# Nanobody designs against a Phyllobacteriaceae acyl carrier protein

Target, acyl carrier protein: MDPDTARQQIRDKITALAESLGNKADGLGDDDFIPQLDILDSAATMELIMWLEQTYGISIPDDDLTIENFGTINLIAGYVTKNG

Starting nanobody, numbered sequentially rather than by an antibody scheme: QVQLQESGGGLVQAGGSLRLSCAASGSNTSNYLWTWYRQAPGKQREWVATMYPGGRTEYASSVEGRFTLSRDNAKNTVYLQMNSLKPEDTAVYYCNLLDLLDDYWGQGTQVTVSS

Predicted starting complex, target first:
């Protein structure tokens, strides 16, 4: 999959999850650390992880659930295009 | 599974310096976000500085140029060097570690800057 397409899909999903919690994702940059912005809770973050597995046909080991792998849109896109 | 201990706070005159420490116990946390916050009585908690994975640092405009983050990986400890302290810096300083799913806080250390 094209990384630009993955980034847009991931941005759209994060925005939807944040909005369902009453938060805004306005101005979310591709390198902003999402946990620092406090726009998703743990449940929404796990929903994002499950959505990534389904959307990109990958299985994410628990040990990979780190801010270094999934903390930004760019990191997530890199993960799913390398492993998908 | 990660516990944080802040230290290094105290009473200091304006213009003075303090070095805060945040020591993490448990797992290796070198790839986490390390953030200092502060909270003065009756005020909202204010972001002070963050060390990102890879070691890049970022500071609030109110402290930039006066405060410096550093890290000792062998001790799993991040330091906040605070120079040119002002009475406005008086607050409880909290260390925070963020992982993807976990948010760890210390108990805080008091910094009091007298005029």
């Amino acid at each position: 999959m094209d990384p630009d397409t993955a980034r847009q899909q991931i941005r759209d999903k994060i925005t939807a999850l944040a909005e369902s919690l009453g938060n805004k994702a306005d101005g979310l940059g591709d390198d902003d650390f999402i946990p620092q912005l406090d726009i998703l809770d743990s449940a929404a973050t796990m929903e994002l992880i499950m959505w990534l597995e389904q959307t990109y046909g990958i299985s994410i080991p628990d040990d990979d659930l780190t801010i270094e792998n999934f903390g930004t849109i760019n990191l997530i896109a890199g993960y799913v295009t390398k492993n998908g | 599974q990660v516990q944080l201990q802040e230290s290094g706070g105290g009473l200091v005159q304006a213009g003075g310096s303090l070095r805060l420490s945040c020591a993490a116990s448990g797992s290796n946390t070198s790839n986490y976000l390390w953030t200092w916050y502060r909270q003065a009585p009756g005020k909202q908690r204010e972001w002070v500085a963050t060390m990102y994975p890879g070691g890049r640092t970022e500071y609030a405009s109110s402290v930039e140029g006066r405060f410096t983050l550093s890290r000792d990986n062998a001790k799993n400890t991040v330091y906040l060097q605070m120079n040119s302290l002002k009475p406005e810096d008086t607050a409880v300083y909290y260390c925070n570690l963020l992982d993807l799913l976990d948010d760890y806080w210390g108990q805080g250390t008091q910094v009091t800057v007298s005029s």

All structures and binding outcomes here were computed, not measured.

## 1. Y52G, L98Q, D99G

According to the prediction, Y52G, L98Q and D99G together made the binder about as good at holding the target as the starting design, which remained the current lead. Gly52 gave up the tyrosine's hydrogen bond to target Gln36, Gln98 kept target Pro35 but not Gln36, and Gly99 lost a hydrogen bond to the target's Ile67 backbone. New contacts from binder Asn31 and Pro53 to the target's Thr66–Glu68 stretch may have compensated.

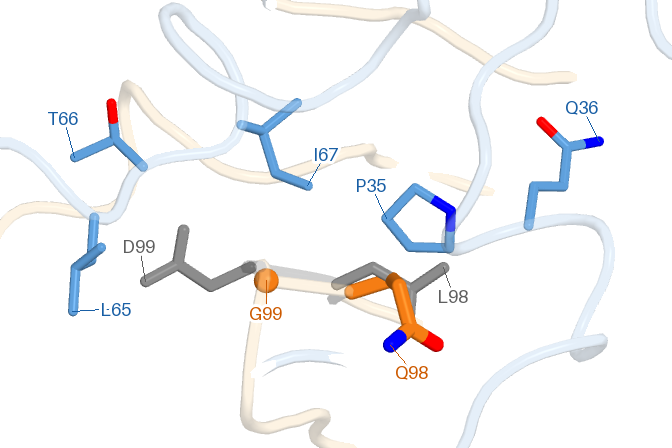
L98Q and D99G near target Pro35, Gln36 and Leu65–Ile67, with old side chains gray, new ones orange and target residues blue. These views use one predicted model apiece and draw its polar contacts as dashes; the text counts only contacts that most of the models share.

## 2. D99G

Here D99G alone raised predicted binding, and this design became the current lead. The CDR3 aspartate had hydrogen-bonded to the target's Ile67 backbone, whereas glycine only grazed Ile67 and Pro35. Binder Asn31 gained target Thr66 and binder Leu101 gained Ser42, although binder Thr50 lost its hydrogen bond to Gln36. Glycine may have let the loop settle better, or spared it a negative charge against an acidic protein.

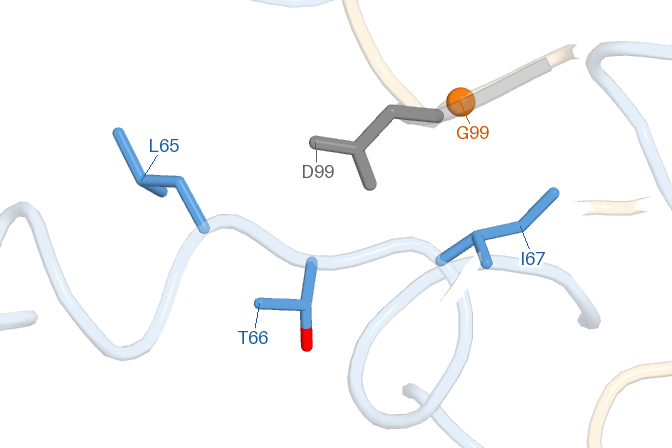
D99G beside target Leu65, Thr66 and Ile67.

## 3. R56D

Predicted binding after R56D was about the same, and the change was not kept. In CDR2, Arg56 had only brushed target Phe33, and aspartate made no lasting contact. The position was probably too peripheral in this design for a charge reversal to matter.

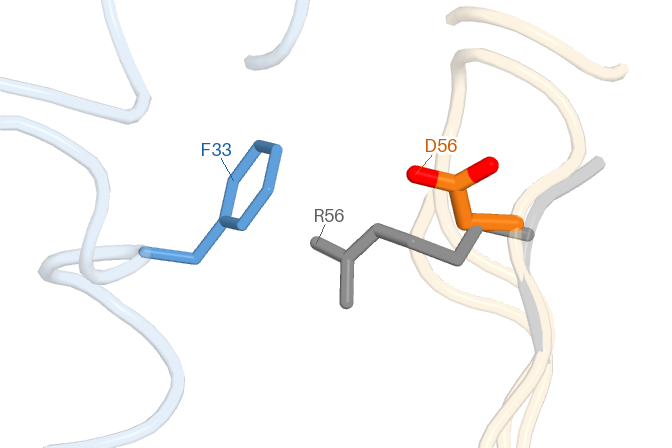
R56D near target Phe33.

## 4. L100F

The sequence containing L100F was predicted to bind more loosely than the current lead. Leu100 in CDR3 sat among target Thr45, Leu65, Thr66 and Phe70. Phenylalanine kept these and added Ile49 and Ile67, but neighboring binder Leu101 lost target Ser42. The rigid ring may have been too bulky for this largely nonpolar site, shifting the loop even as it touched more of the target.

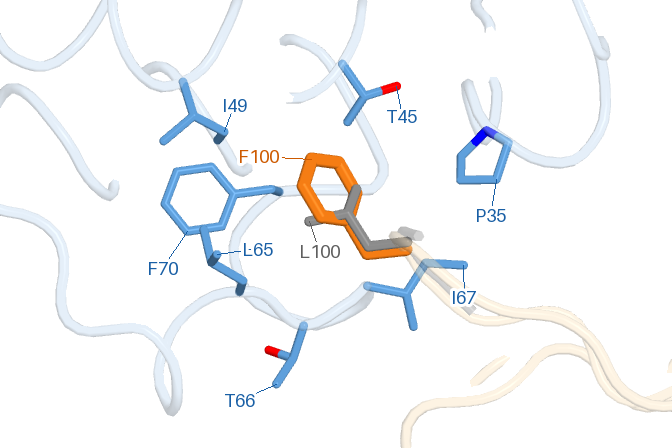
L100F among target Pro35, Thr45, Ile49, Leu65–Ile67 and Phe70.

## 5. Y52G, L98E, G99D, D103G

According to the prediction, Y52G, L98E, G99D and D103G made the binder far worse at holding the target. Gly52 lost the tyrosine's hold on target Phe33 and Gln36, and Glu98 only skimmed Pro35 and Gln36, where leucine had nestled. The restored Asp99 did not recover its backbone hydrogen bond, and position 103 made no steady contact either way. Lost packing and adjacent acidic residues in CDR3 were plausible causes, but could not be separated.

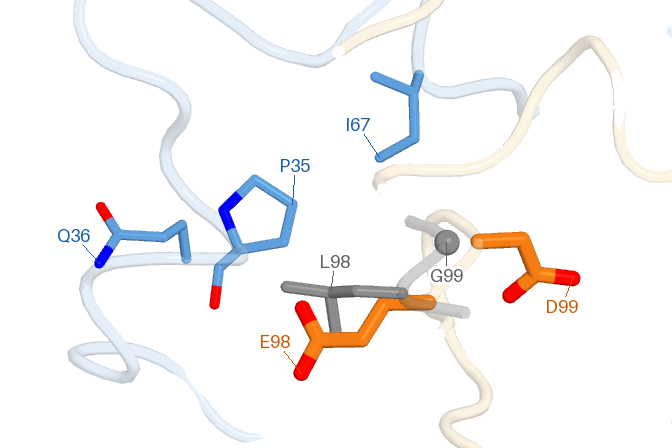
L98E and G99D near target Pro35, Gln36 and Ile67.

## 6. L98D

Here L98D lowered predicted binding. Aspartate made only glancing contact with target Pro35 and Gln36, which leucine had covered, and binder Tyr52 also let go of Gln36. Binder Thr50 regained its hydrogen bond there, but that did not make up the loss. A short, charged side chain seemed a poor partner for the nonpolar proline ring.

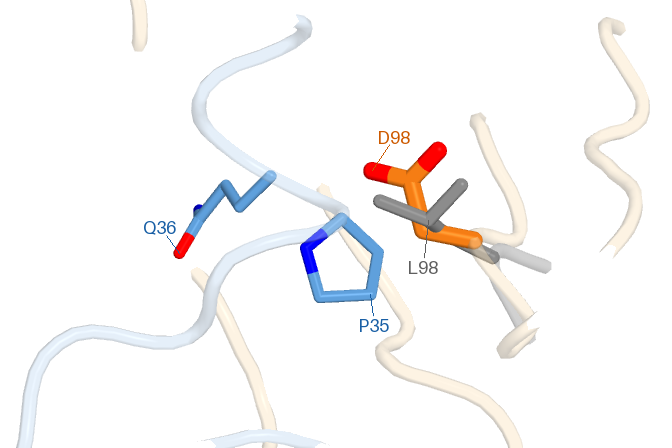
L98D beside target Pro35 and Gln36.

## 7. P53R

Predicted binding after P53R was much weaker. Pro53 in CDR2 had rested against target Phe33. Arginine lay against target Glu68 instead, and binder Leu33 lost contact with Gln36. Proline's compact ring and its restraint on the loop backbone may have been worth more than placing a positive charge near an acid.

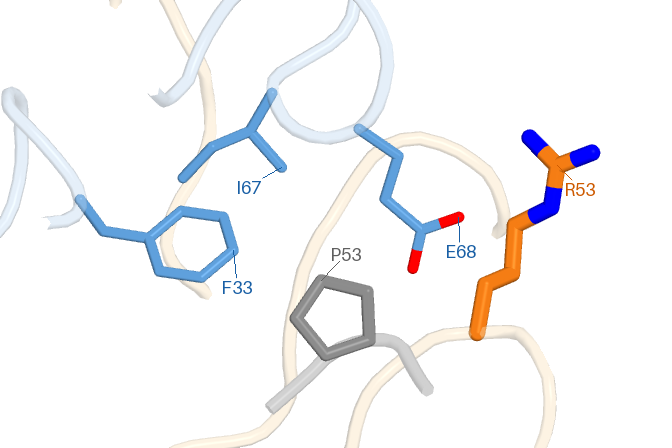
P53R with target Phe33, Ile67 and Glu68.

## 8. L33A

The sequence containing L33A was predicted to bind with roughly unchanged tightness, so the current lead kept its leucine. This CDR1 residue had touched target Phe33, Gln36 and Ile67, while alanine reached only Phe33. Binder Trp47 and Thr50 took over from Tyr52 at Gln36, and binder Pro53 moved from Phe33 to Ile67. The neighbors apparently could rearrange around a smaller nonpolar side chain.

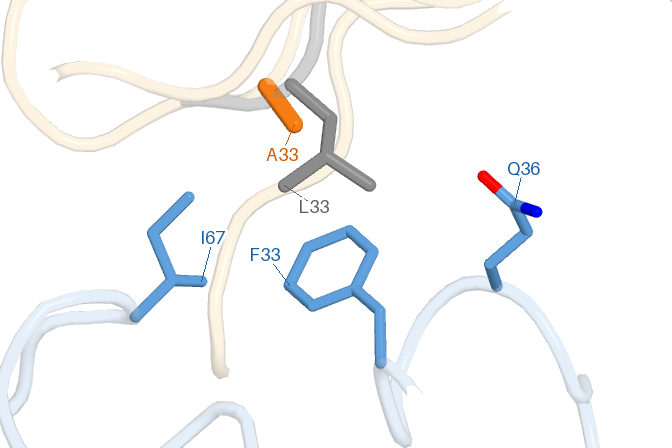
L33A facing target Phe33, Gln36 and Ile67.

## 9. N31D, Y32W, L33N, L101I

According to the prediction, N31D, Y32W, L33N and L101I left the binder far worse at holding the target. No reliable bound arrangement emerged, so the new contacts were unknown. In the current lead, Asn31 met target Thr66 and Glu68, Tyr32 grazed Ile67, Leu33 covered Phe33, Gln36 and Ile67, and Leu101 lay along Ser42, Thr45 and Met46. Disturbing CDR1 and CDR3 at once may have been too much.

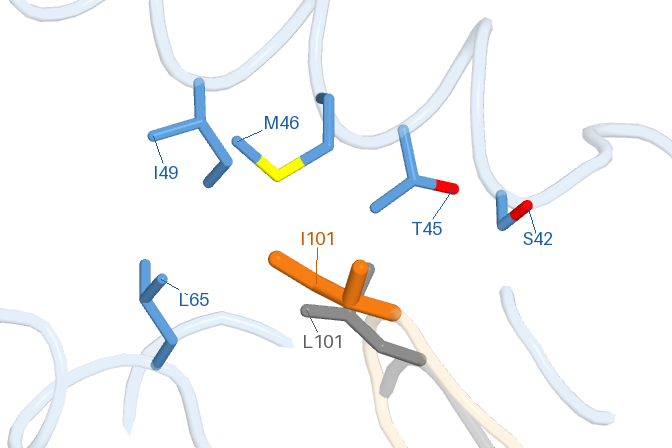
L101I with target Ser42, Thr45, Met46, Ile49 and Leu65.

## 10. N31D

Here N31D alone kept predicted binding about steady and was not carried forward. Asparagine had leaned on target Thr66 and Glu68, while aspartate put a negative charge close to Glu68. The contacts did not explain why this cost so little. The result did suggest that N31D alone was not behind the loss in design 9.

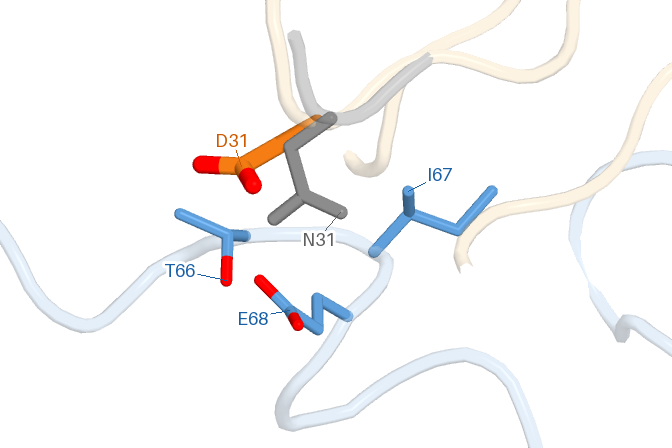
N31D beside target Thr66, Ile67 and Glu68.

## 11. N28S, N31H, Y52S, L98V

Predicted binding after N28S, N31H, Y52S and L98V was stronger, and all four passed into the new current lead. His31 kept target Thr66 and Glu68 and added a hydrogen bond to Glu68. Ser52 retained target Phe33 and Val98 retained Pro35, but both released Gln36, which binder Thr50 now touched and hydrogen-bonded. Binder Pro53 shifted from Phe33 to Ile67, and position 28 stayed off the target. The histidine's bond and a closer fit around smaller side chains may both have helped, though no change was isolated.

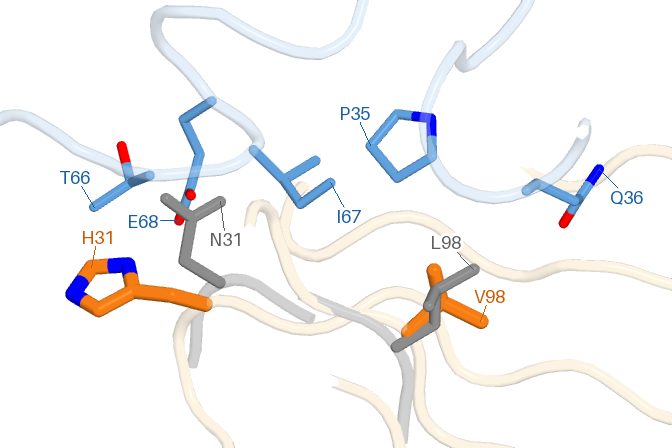
N31H and L98V with target Pro35, Gln36 and Thr66–Glu68.

## 12. S30Q, T35N, L100M, L101Y

The sequence containing S30Q, T35N, L100M and L101Y was predicted to bind more loosely than the current lead. Met100 kept target Thr66 and Phe70 but lost Thr45 and Leu65, while Tyr101 traded Ser42 for Leu65. Asn35 gained a hydrogen bond to target Gln36, and position 30 still only skirted Glu68. Binder Thr50 and Ser52 lost their packing against Gln36 and Phe33, respectively. The poorer fit at position 100 and in CDR2 may have outweighed the new bond.

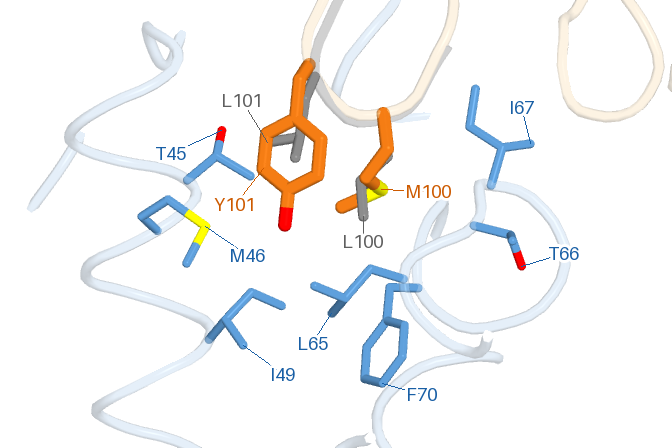
L100M and L101Y among target Thr45, Met46, Ile49, Leu65–Ile67 and Phe70.

## 13. S30N, P53E, R56H

According to the prediction, S30N, P53E and R56H made the binder worse at holding the target. Pro53 had fitted against target Ile67 and Glu68, whereas glutamate brought a like charge near Glu68. Arg56, marginal in design 3, by now lay against target Phe33 and hydrogen-bonded to the target's Asp31 backbone, and histidine did neither. Asn30 lost only a faint touch on Glu68, so the CDR2 changes were the likelier causes.

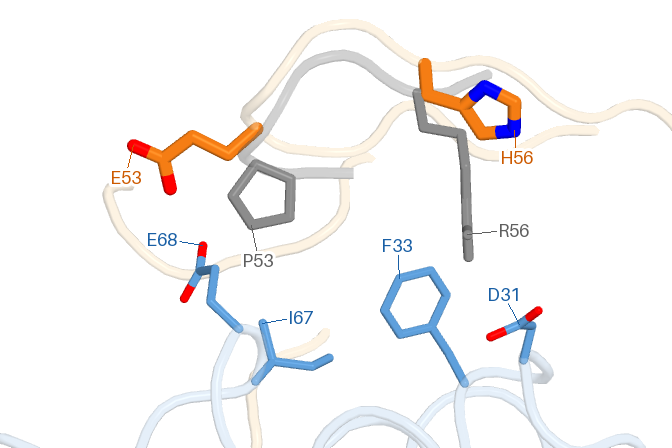
P53E and R56H near target Asp31, Phe33, Ile67 and Glu68.

## 14. S30G, S52L, P53R, V98K

Here S30G, S52L, P53R and V98K sharply lowered predicted binding. Arg53 formed a salt bridge with target Glu68 and reached Phe33 but lost Ile67. Lys98 stayed on target Pro35 and paired with Asp38. Gly30 and Leu52 had much the same contacts as the serines they replaced. Exposed salt bridges often give little net benefit, and design 7 made the loss of Pro53 a likely contributor.

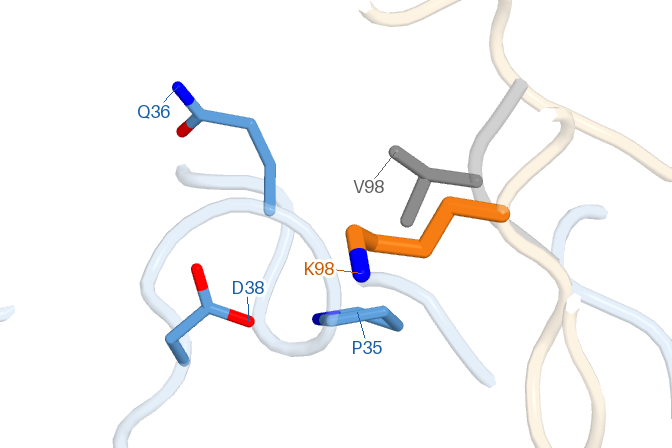
V98K with target Pro35, Gln36 and Asp38.

## 15. S30K, T50L, L101F

Predicted binding after S30K, T50L and L101F was stronger, making this design the current lead. Leu50 gave up threonine's hydrogen bond but spanned target Phe33 and Gln36, and the binder's framework Tyr37 now hydrogen-bonded to Gln36, including its backbone. Phe101 kept target Ser42, Thr45 and Met46 and added Leu65. Lys30, like serine, only brushed Glu68. Broader nonpolar contact, with Gln36 still given a polar partner, could explain the gain, but the changes were not tested separately.

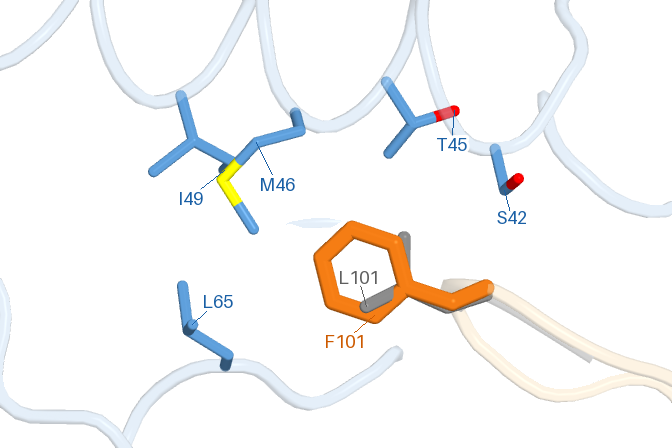
L101F against target Ser42, Thr45, Met46, Ile49 and Leu65.

## 16. L33H

The sequence containing L33H was predicted to bind far more loosely than the current lead. Histidine touched target Phe33 and Ile67 just as leucine had. However, binder Leu50 and Arg56 came away from Phe33, and binder Tyr37 lost its bond to the Gln36 backbone. Since alanine had been tolerated in an earlier lead, the trouble was probably a polar ring disturbing a nonpolar cluster.

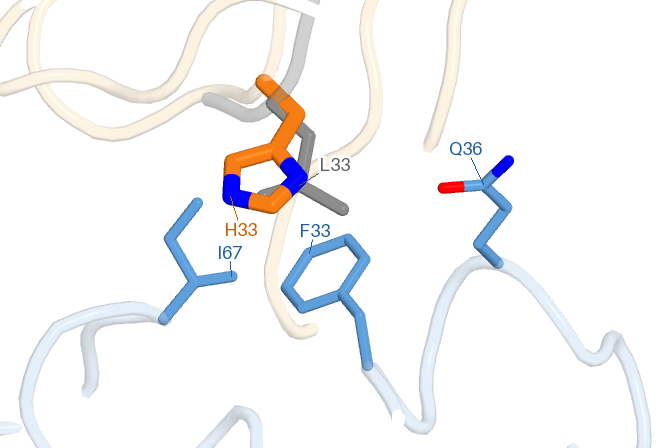
L33H among target Phe33, Gln36 and Ile67.

## 17. H31L, L50D, L100V, F101W

According to the prediction, H31L, L50D, L100V and F101W made the binder far worse at holding the target, and its position on the target was too uncertain to read contacts from. Leucine could not replace His31's hydrogen bond to target Glu68, and aspartate put a charge where Leu50 had met target Phe33. The CDR3 changes resized both side chains that had covered target Thr45 and Leu65. Any of these could have contributed.

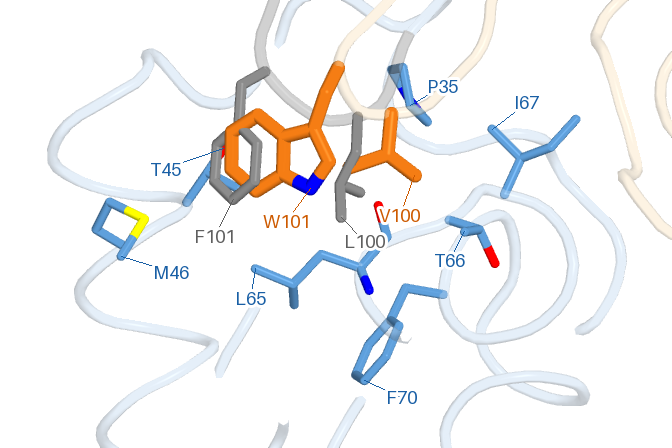
L100V and F101W with target Pro35, Thr45, Met46, Leu65–Ile67 and Phe70.

## 18. T29V, L50T, V98F

Here T29V, L50T and V98F greatly lowered predicted binding. Thr50 regained its hydrogen bond to target Gln36 but lost leucine's packing, and Phe98 extended from target Pro35 onto Gln36. Binder Tyr37 lost a hydrogen bond to Gln36, binder Arg56 left Phe33, and position 29 stayed off the target. Crowding at Gln36 and thinner coverage of Phe33 were plausible explanations.

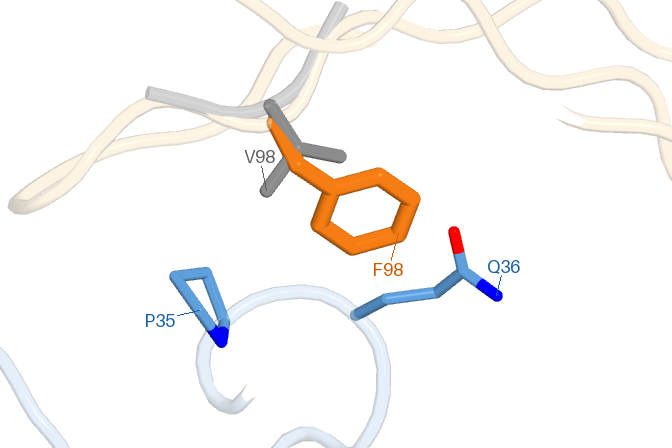
V98F beside target Pro35 and Gln36.

## The final design and what the target favors

Design 15 was the best overall and was predicted to bind far better than the start, with a confidently modelled interface. It carried N28S, S30K, N31H, T50L, Y52S, L98V, D99G and L101F.

Final sequence: QVQLQESGGGLVQAGGSLRLSCAASGSSTKHYLWTWYRQAPGKQREWVALMSPGGRTEYASSVEGRFTLSRDNAKNTVYLQMNSLKPEDTAVYYCNLVGLFDDYWGQGTQVTVSS

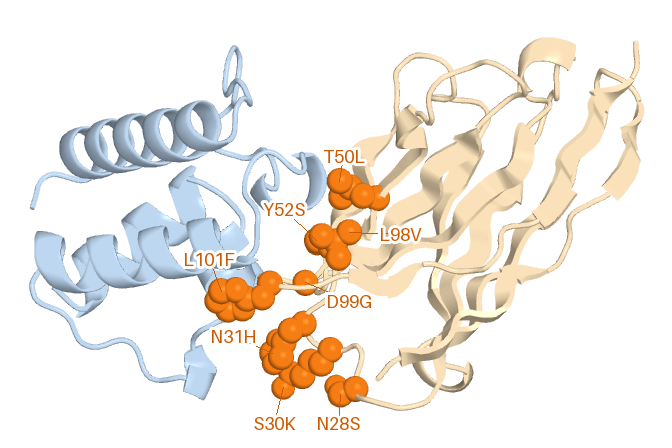
The final complex, with the target pale blue, the binder pale orange and side chains that differ from the start as orange spheres.

The predictions favored well-fitted nonpolar side chains at the center of the interface. In CDR3, these were Leu100 among target Thr45, Leu65, Thr66 and Phe70, Phe101 along Ser42, Thr45, Met46 and Leu65, and valine or leucine at 98 against Pro35. Glycine was preferred to aspartate at 99, the only gain traced to a single change. Binder Leu33 and Leu50 covered target Phe33 alongside a small Ser52, while Pro53 met target Ile67 and Glu68.

Around this center, the favored design supplied hydrogen bonds from His31 to target Glu68, Tyr37 to target Gln36, and Arg56 to the target's Asp31 backbone. Support for His31, Leu50, Ser52, Val98 and Phe101 came only from grouped changes.

The predictions disfavored phenylalanine at binder position 100, histidine at 33, aspartate at 98 and arginine at 53, each tested alone. Every design with a charge at 98 or without Pro53 fell behind, even when it gained salt bridges. Overall, the predictions favored side chains that fitted without displacing their neighbors over those that merely added contacts.